# Reading the interface of a YqfC minibinder

A tyrosine on a β-strand of the bacterial sporulation protein YqfC sits at the heart of this binding site. A 70-residue minibinder meets it with two helices, while one of its loops forms hydrogen bonds to the strand's backbone.

Target: MPRREMVVESLKLPKDSILGASIVTLTGNTDAFVENYRGIIEYTGDLILLQGKTCKIKICGKRLCIDYYTNEDMKISGLIEQICYL

Starting binder: SPRARALLSLLRQIAAGHEEARRRLIRRVKESGLSDEEAAAEIQSFFRERGLEIGDDIALEMVPVIRALQ

Here is the predicted structure of the unmutated complex.
Amino acid sequence: MPRREMVVESLKLPKDSILGASIVTLTGNTDAFVENYRGIIEYTGDLILLQGKTCKIKICGKRLCIDYYTNEDMKISGLIEQICYL
Amino acid sequence: SPRARALLSLLRQIAAGHEEARRRLIRRVKESGLSDEEAAAEIQSFFRERGLEIGDDIALEMVPVIRALQ
Repeated sequence: MPRREMVVESLKLPKDSILGASIVTLTGNTDAFVENYRGIIEYTGDLILLQGKTCKIKICGKRLCIDYYTNEDMKISGLIEQICYL
Repeated sequence: SPRARALLSLLRQIAAGHEEARRRLIRRVKESGLSDEEAAAEIQSFFRERGLEIGDDIALEMVPVIRALQ
């Protein structure tokens, strides 16, 4: 991942206002990689609800699993049926 | 297993800064004679108190993972 903090600091803007967007990358309907999430609100086999900066990300499906995650990035597998922003 | 590691990582993250509470939960799940359903409910309550709703399925899956801890 590039080091975005250096660019944001040179522009004298709050980091969250520039770097706040979450990115969801889908590989077919079986894998999702989420970048720049802020928290996990709900987690079931049918639903993963994540907190982003300005919105929530609702991932609906079957047999959903958080395979791994860090403070900011997450890998989800299973059958992904719907993704909504709330 | 990768799944067990992911579940334990979730427990560590939700309990960040509350190590004693995490240890008490683990002890209750391992040592209190609870049924799987009772242990799952304790786990769900622990997460809910800290702002995360986990489903019955996830909580039940965590029970044997926690019971296997050293």

The structures and effects on binding described here are a prediction model's presumably sensible estimates, and none has been measured.

That tyrosine is target Y43. The binder's helix 1 spans from it to target C65, D67 and Y69, the loop containing binder residues 52–55 follows target I40–Y43, and helix 4 meets target Y43–G45. Each round mutates the running best, which is replaced only when predicted binding improves.

## Helix 1 and the surface beyond it

Round 1 makes R3K in helix 1, where the arginine hydrogen-bonds to target Y43 and rests against target C65. Predicted binding is improved, and K3 is carried forward. Lysine keeps the C65 contact but loses the hydrogen bond, so the contacts do not explain the gain.

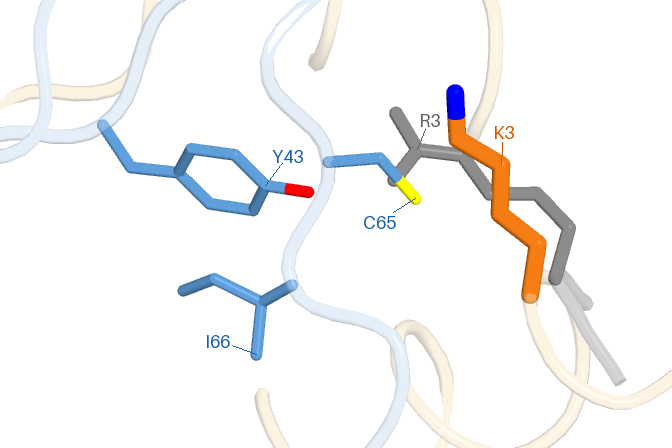
R3K beside target Y43, C65 and I66, with the old side chain in gray, the new one in orange and target residues in blue. Each close-up shows one of several predicted models, with close polar atoms joined by dashes; the text follows the consensus of the predictions, so the two can differ.

Round 2 tries H18N+A21E, in the loop after helix 1 and in helix 2, where neither residue has a lasting contact with the target. Predicted binding is essentially unchanged, so the running best stays. The replacements also make no consistent contact, which probably explains their neutrality.

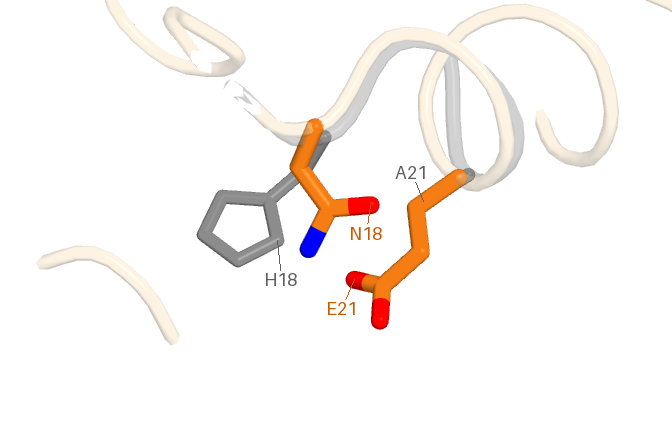
H18N+A21E, with no target residue near enough to be drawn.

## The strand-pairing loop and its flanking helices

Round 3 introduces I54D in the loop along the target strand, replacing an isoleucine that only grazes target Y43. Predicted binding is greatly reduced, and the mutation is dropped. The variant cannot be placed on the target with confidence. The isoleucine may support the loop's shape, or a charge may be costly beside the tyrosine ring.

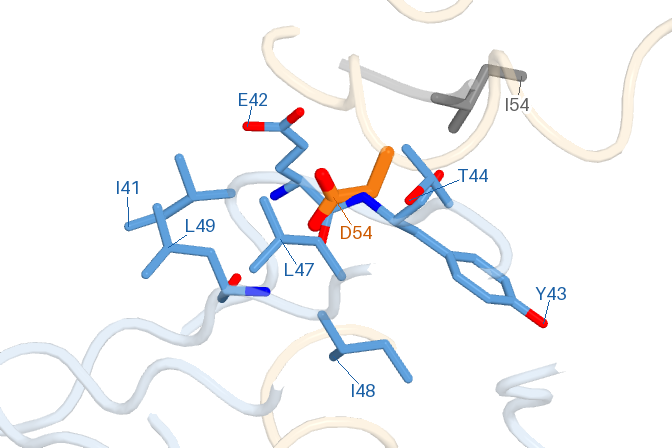
I54D, overlaid on the earlier design's pose, near target I41, E42, Y43 and T44.

Round 4 combines A6S+E53R. Binder A6 lightly brushes target I66–Y69, while E53 pairs its backbone with target I41 and Y43 and lies against target E42. Together the mutations improve predicted binding, and both join the running best. S6 hydrogen-bonds to the backbone of target I66, and R53 keeps the backbone pairing while adding a salt bridge to target E42. Turning like-charge repulsion into attraction is a plausible cause, although this round cannot separate the two mutations.

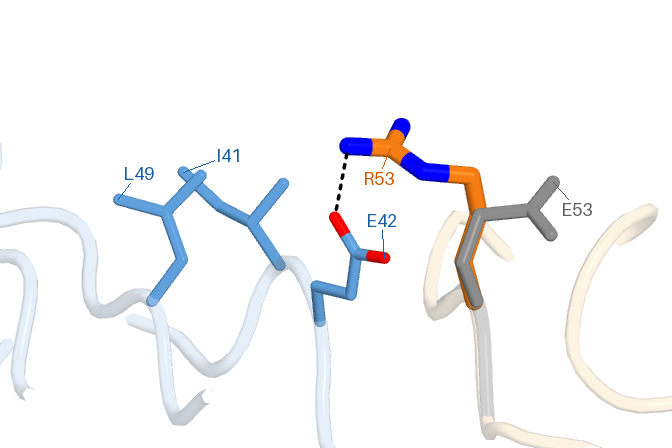
E53R with target I41, E42 and L49.

Round 5 reverses a charge in helix 4 with D57K. The aspartate sits against target T44 and hydrogen-bonds to the backbone of target G45. The result is a large reduction in predicted binding, so D57 stays. Lysine finds no stable partner, and the binder shifts on the target. A carboxylate can accept a hydrogen bond from a backbone NH and lysine cannot, so an anchor has probably been lost.

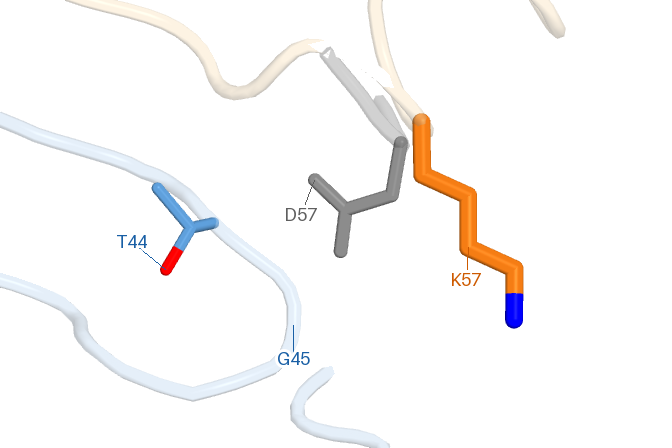
D57K with target T44 and G45.

Round 6 moves one residue along to I58F, where isoleucine nestles against target Y43 and T44. Predicted binding is sharply reduced, and the variant is set aside. Phenylalanine touches both residues and target G45 too, but binder D57 loses its hydrogen bond to G45. The larger ring seems to gain contact at its neighbor's expense.

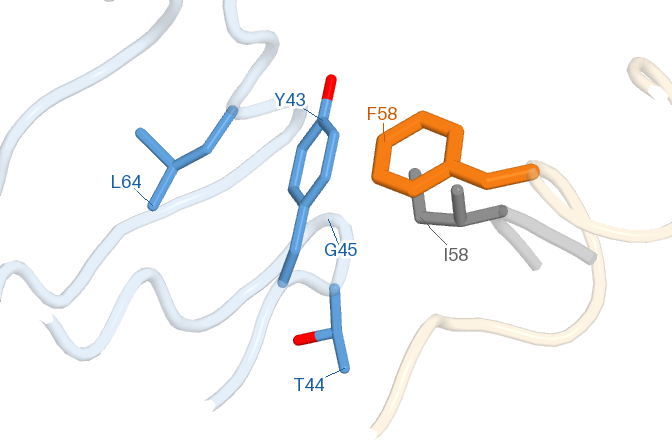
I58F among target Y43, T44, G45 and L64.

Round 7 tests L10D in helix 1. The leucine touches both target Y43 and Y69, and its backbone hydrogen-bonds to Y69. This strongly reduces predicted binding, and L10 is retained. No reliable bound arrangement emerges for the variant. Aspartate is costly to strip of water and probably a poor substitute for a nonpolar side chain against two aromatic rings.

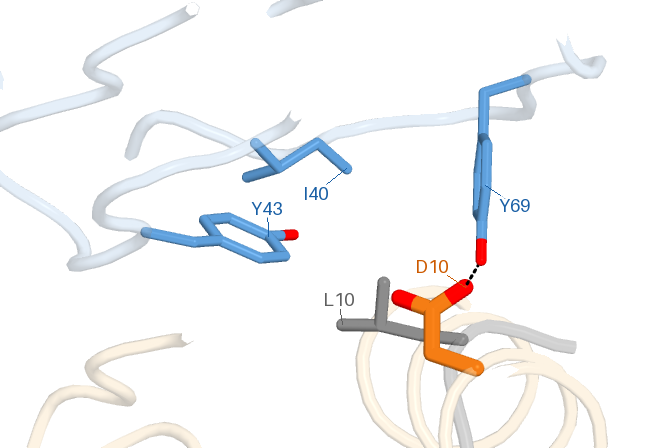
L10D with target I40, Y43 and Y69.

Round 8 makes R53I, replacing the loop arginine that pairs with the target strand and forms the salt bridge to target E42. Predicted binding is reduced, so R53 remains. Isoleucine preserves the backbone hydrogen bonds and still touches E42, but the salt bridge is gone. Alongside round 4, this suggests that positive charge here adds something beyond the backbone pairing, which all three side chains allow.

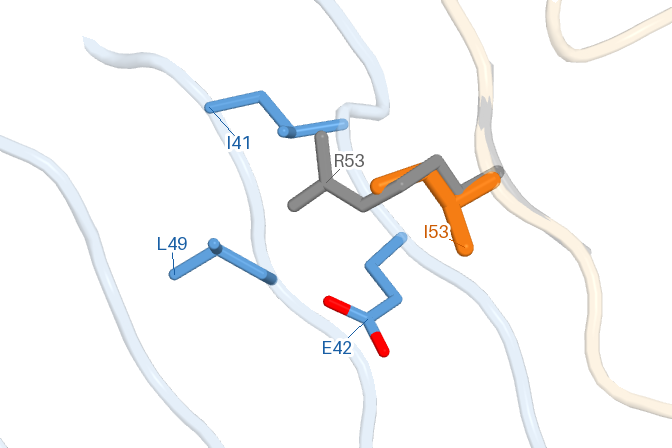
R53I with target I41, E42 and L49.

## Around the two tyrosines

Round 9 brings Q13D to helix 1, where glutamine leans on target Y69. Predicted binding is improved, and D13 enters the running best. Aspartate keeps that contact and forms a hydrogen bond to Y69. Glutamine makes such a bond in the starting design but not in the one mutated here, so the shorter, charged side chain may be a more dependable acceptor for the tyrosine hydroxyl.

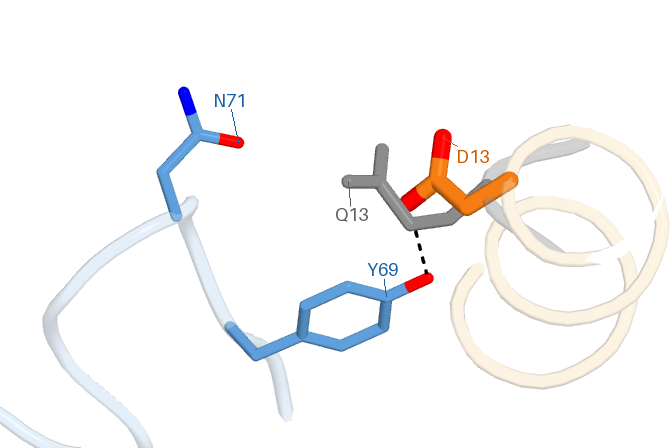
Q13D beside target Y69 and N71.

Round 10 tries I58L, exchanging the isoleucine against target Y43 and T44 for its isomer. The swap reduces predicted binding and is not kept. Leucine reaches Y43 but loses T44, and the bond from binder D57 to target G45 disappears again. Since both replacements at position 58 break that bond, isoleucine's β-branched shape probably helps position this part of helix 4.

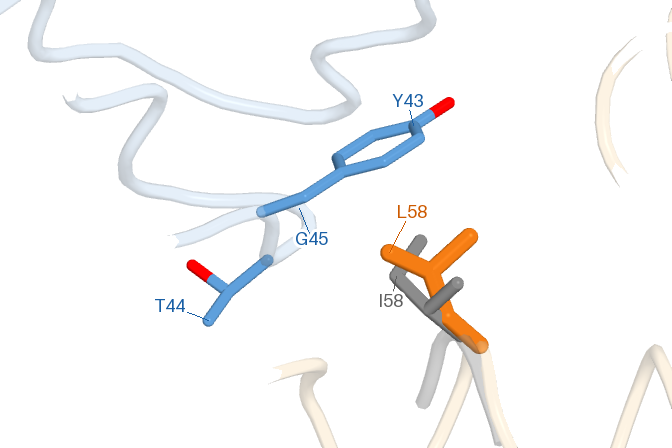
I58L with target Y43, T44 and G45.

Round 11 places L52Y in the loop, where leucine lies across target I40, I41 and E42. Predicted binding is heavily reduced, leaving L52 in place. Tyrosine retains only the I40 contact. Its rigid ring and polar hydroxyl may fit poorly against this stretch of strand.

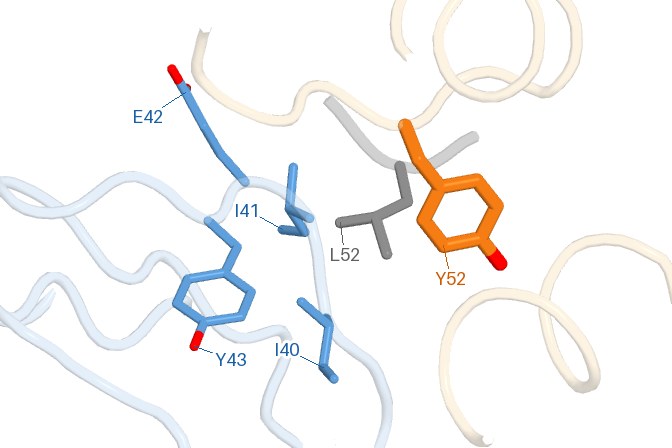
L52Y along target I40, I41, E42 and Y43.

## The contact face of helix 1 and the loop

Round 12 removes two hydroxyls with S6A+S9A. Binder S6 hydrogen-bonds to the backbone of target I66, while S9 touches target Y69 and bonds to it through its own backbone. Predicted binding is about the same, and both serines stay. A6 loses the hydrogen bond and only skims the target, whereas A9 keeps both interactions. Neither hydroxyl appears essential, which points toward E53R as the likelier contributor in round 4.

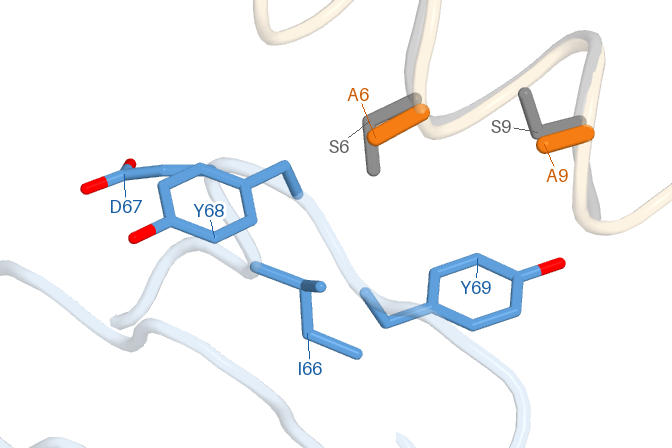
S6A+S9A beside target I66, D67, Y68 and Y69.

Round 13 pairs D13R+G55S. Binder D13 touches and hydrogen-bonds to target Y69, and G55 makes a backbone-to-backbone bond with target Y43. Predicted binding is greatly reduced, and the pair is discarded. The variant's placement is too uncertain for its contacts to be read. Arginine removes a hydrogen-bond acceptor, and serine may crowd the loop or resist a conformation that glycine adopts easily, so either or both could be responsible.

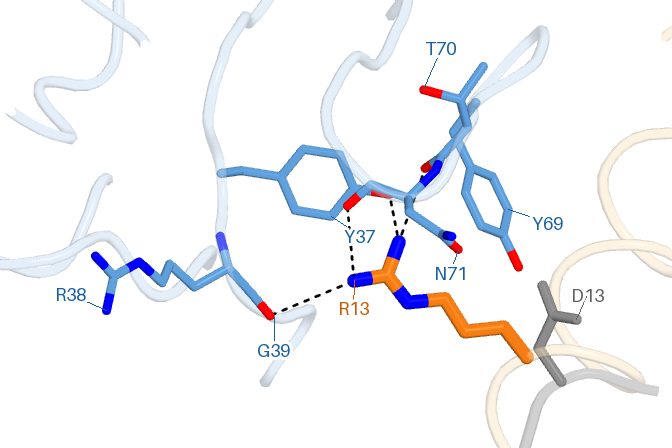
D13R near target Y37, R38, G39, Y69, T70 and N71.

Round 14 applies K3R, returning the lysine against target C65 to the original arginine. Predicted binding is effectively unchanged, so K3 stays. Arginine keeps the C65 contact and regains its hydrogen bond to target Y43. Because undoing round 1 has no clear cost, lysine's advantage may be marginal or depend on the rest of the sequence.

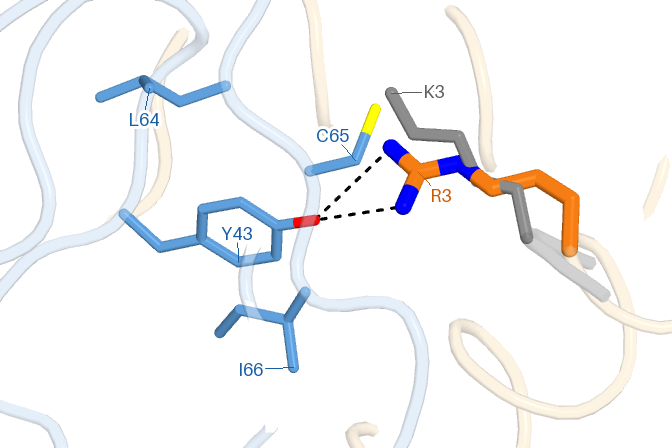
K3R with target Y43, L64, C65 and I66.

Round 15 combines K3Q+D13R, altering the lysine on target C65 and the aspartate bonded to target Y69. A steep reduction in predicted binding follows, and neither mutation is kept. Q3 makes only glancing contact. R13 still touches Y69 but hydrogen-bonds instead to target Y37 and the backbone of target T70, while binder S9 gains a bond to Y69. New hydrogen bonds evidently do not guarantee a better prediction. D13R is the shared suspect in rounds 13 and 15, perhaps because it brings positive charge near target R38, but neither round isolates it.

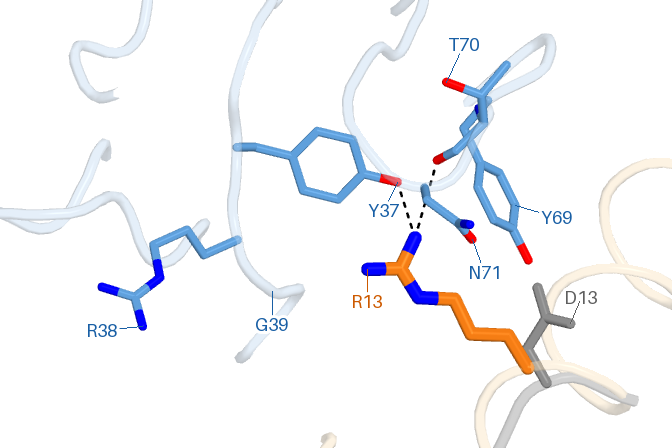
D13R, from K3Q+D13R, near target Y37, R38, Y69 and T70.

Round 16 tests L52M at the loop leucine spanning target I40, I41 and E42. Predicted binding shows no real change, and L52 is retained. Methionine touches only I40, just as tyrosine does. The loss in round 11 therefore probably reflects tyrosine's bulk, rigidity or polarity more than the missing contacts.

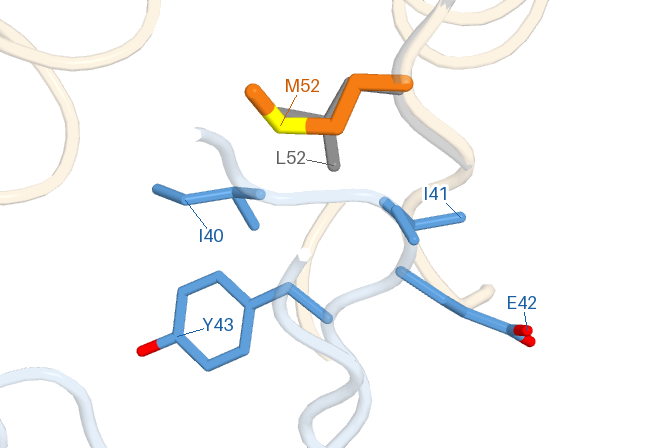
L52M along target I40, I41, E42 and Y43.

## The whole interface

The best design overall carries R3K+A6S+Q13D+E53R. Its predicted binding is greatly improved over the start, and its interface is modelled with confidence.

Final binder: SPKARSLLSLLRDIAAGHEEARRRLIRRVKESGLSDEEAAAEIQSFFRERGLRIGDDIALEMVPVIRALQ

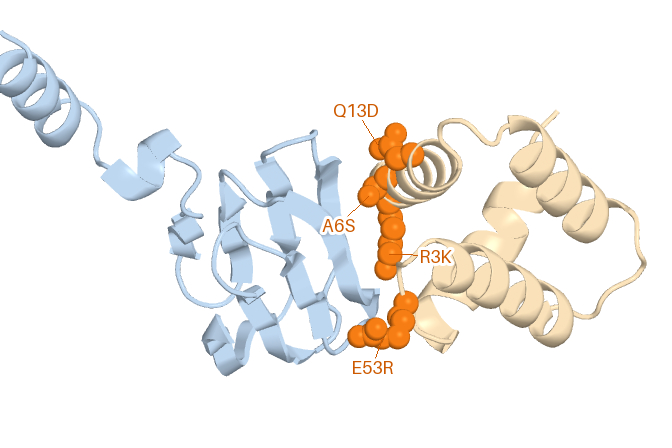
The final complex, with the target in pale blue, the binder in pale orange and side chains that differ from the start as orange spheres.

The predictions favor a binder loop that pairs its backbone with target I41 and Y43. That loop does best with leucine or methionine at position 52, arginine at 53 facing target E42, and isoleucine kept at 54. Glycine is the cautious choice at 55, though it is never changed alone. In helix 4, the preference is for D57 to bond to the backbone of target G45 and for I58 to fit against target Y43 and T44.

In helix 1, the predictions favor nonpolar L10 against target Y43 and Y69, with a short acceptor, D13, for Y69. Binder position 3 accepts lysine or arginine, and positions 6, 9, 18 and 21 tolerate the paired changes tried. The computed results argue against aspartate at 10 or 54, lysine at 57, tyrosine at 52, isoleucine at 53, phenylalanine or leucine at 58 and, less certainly, arginine at 13.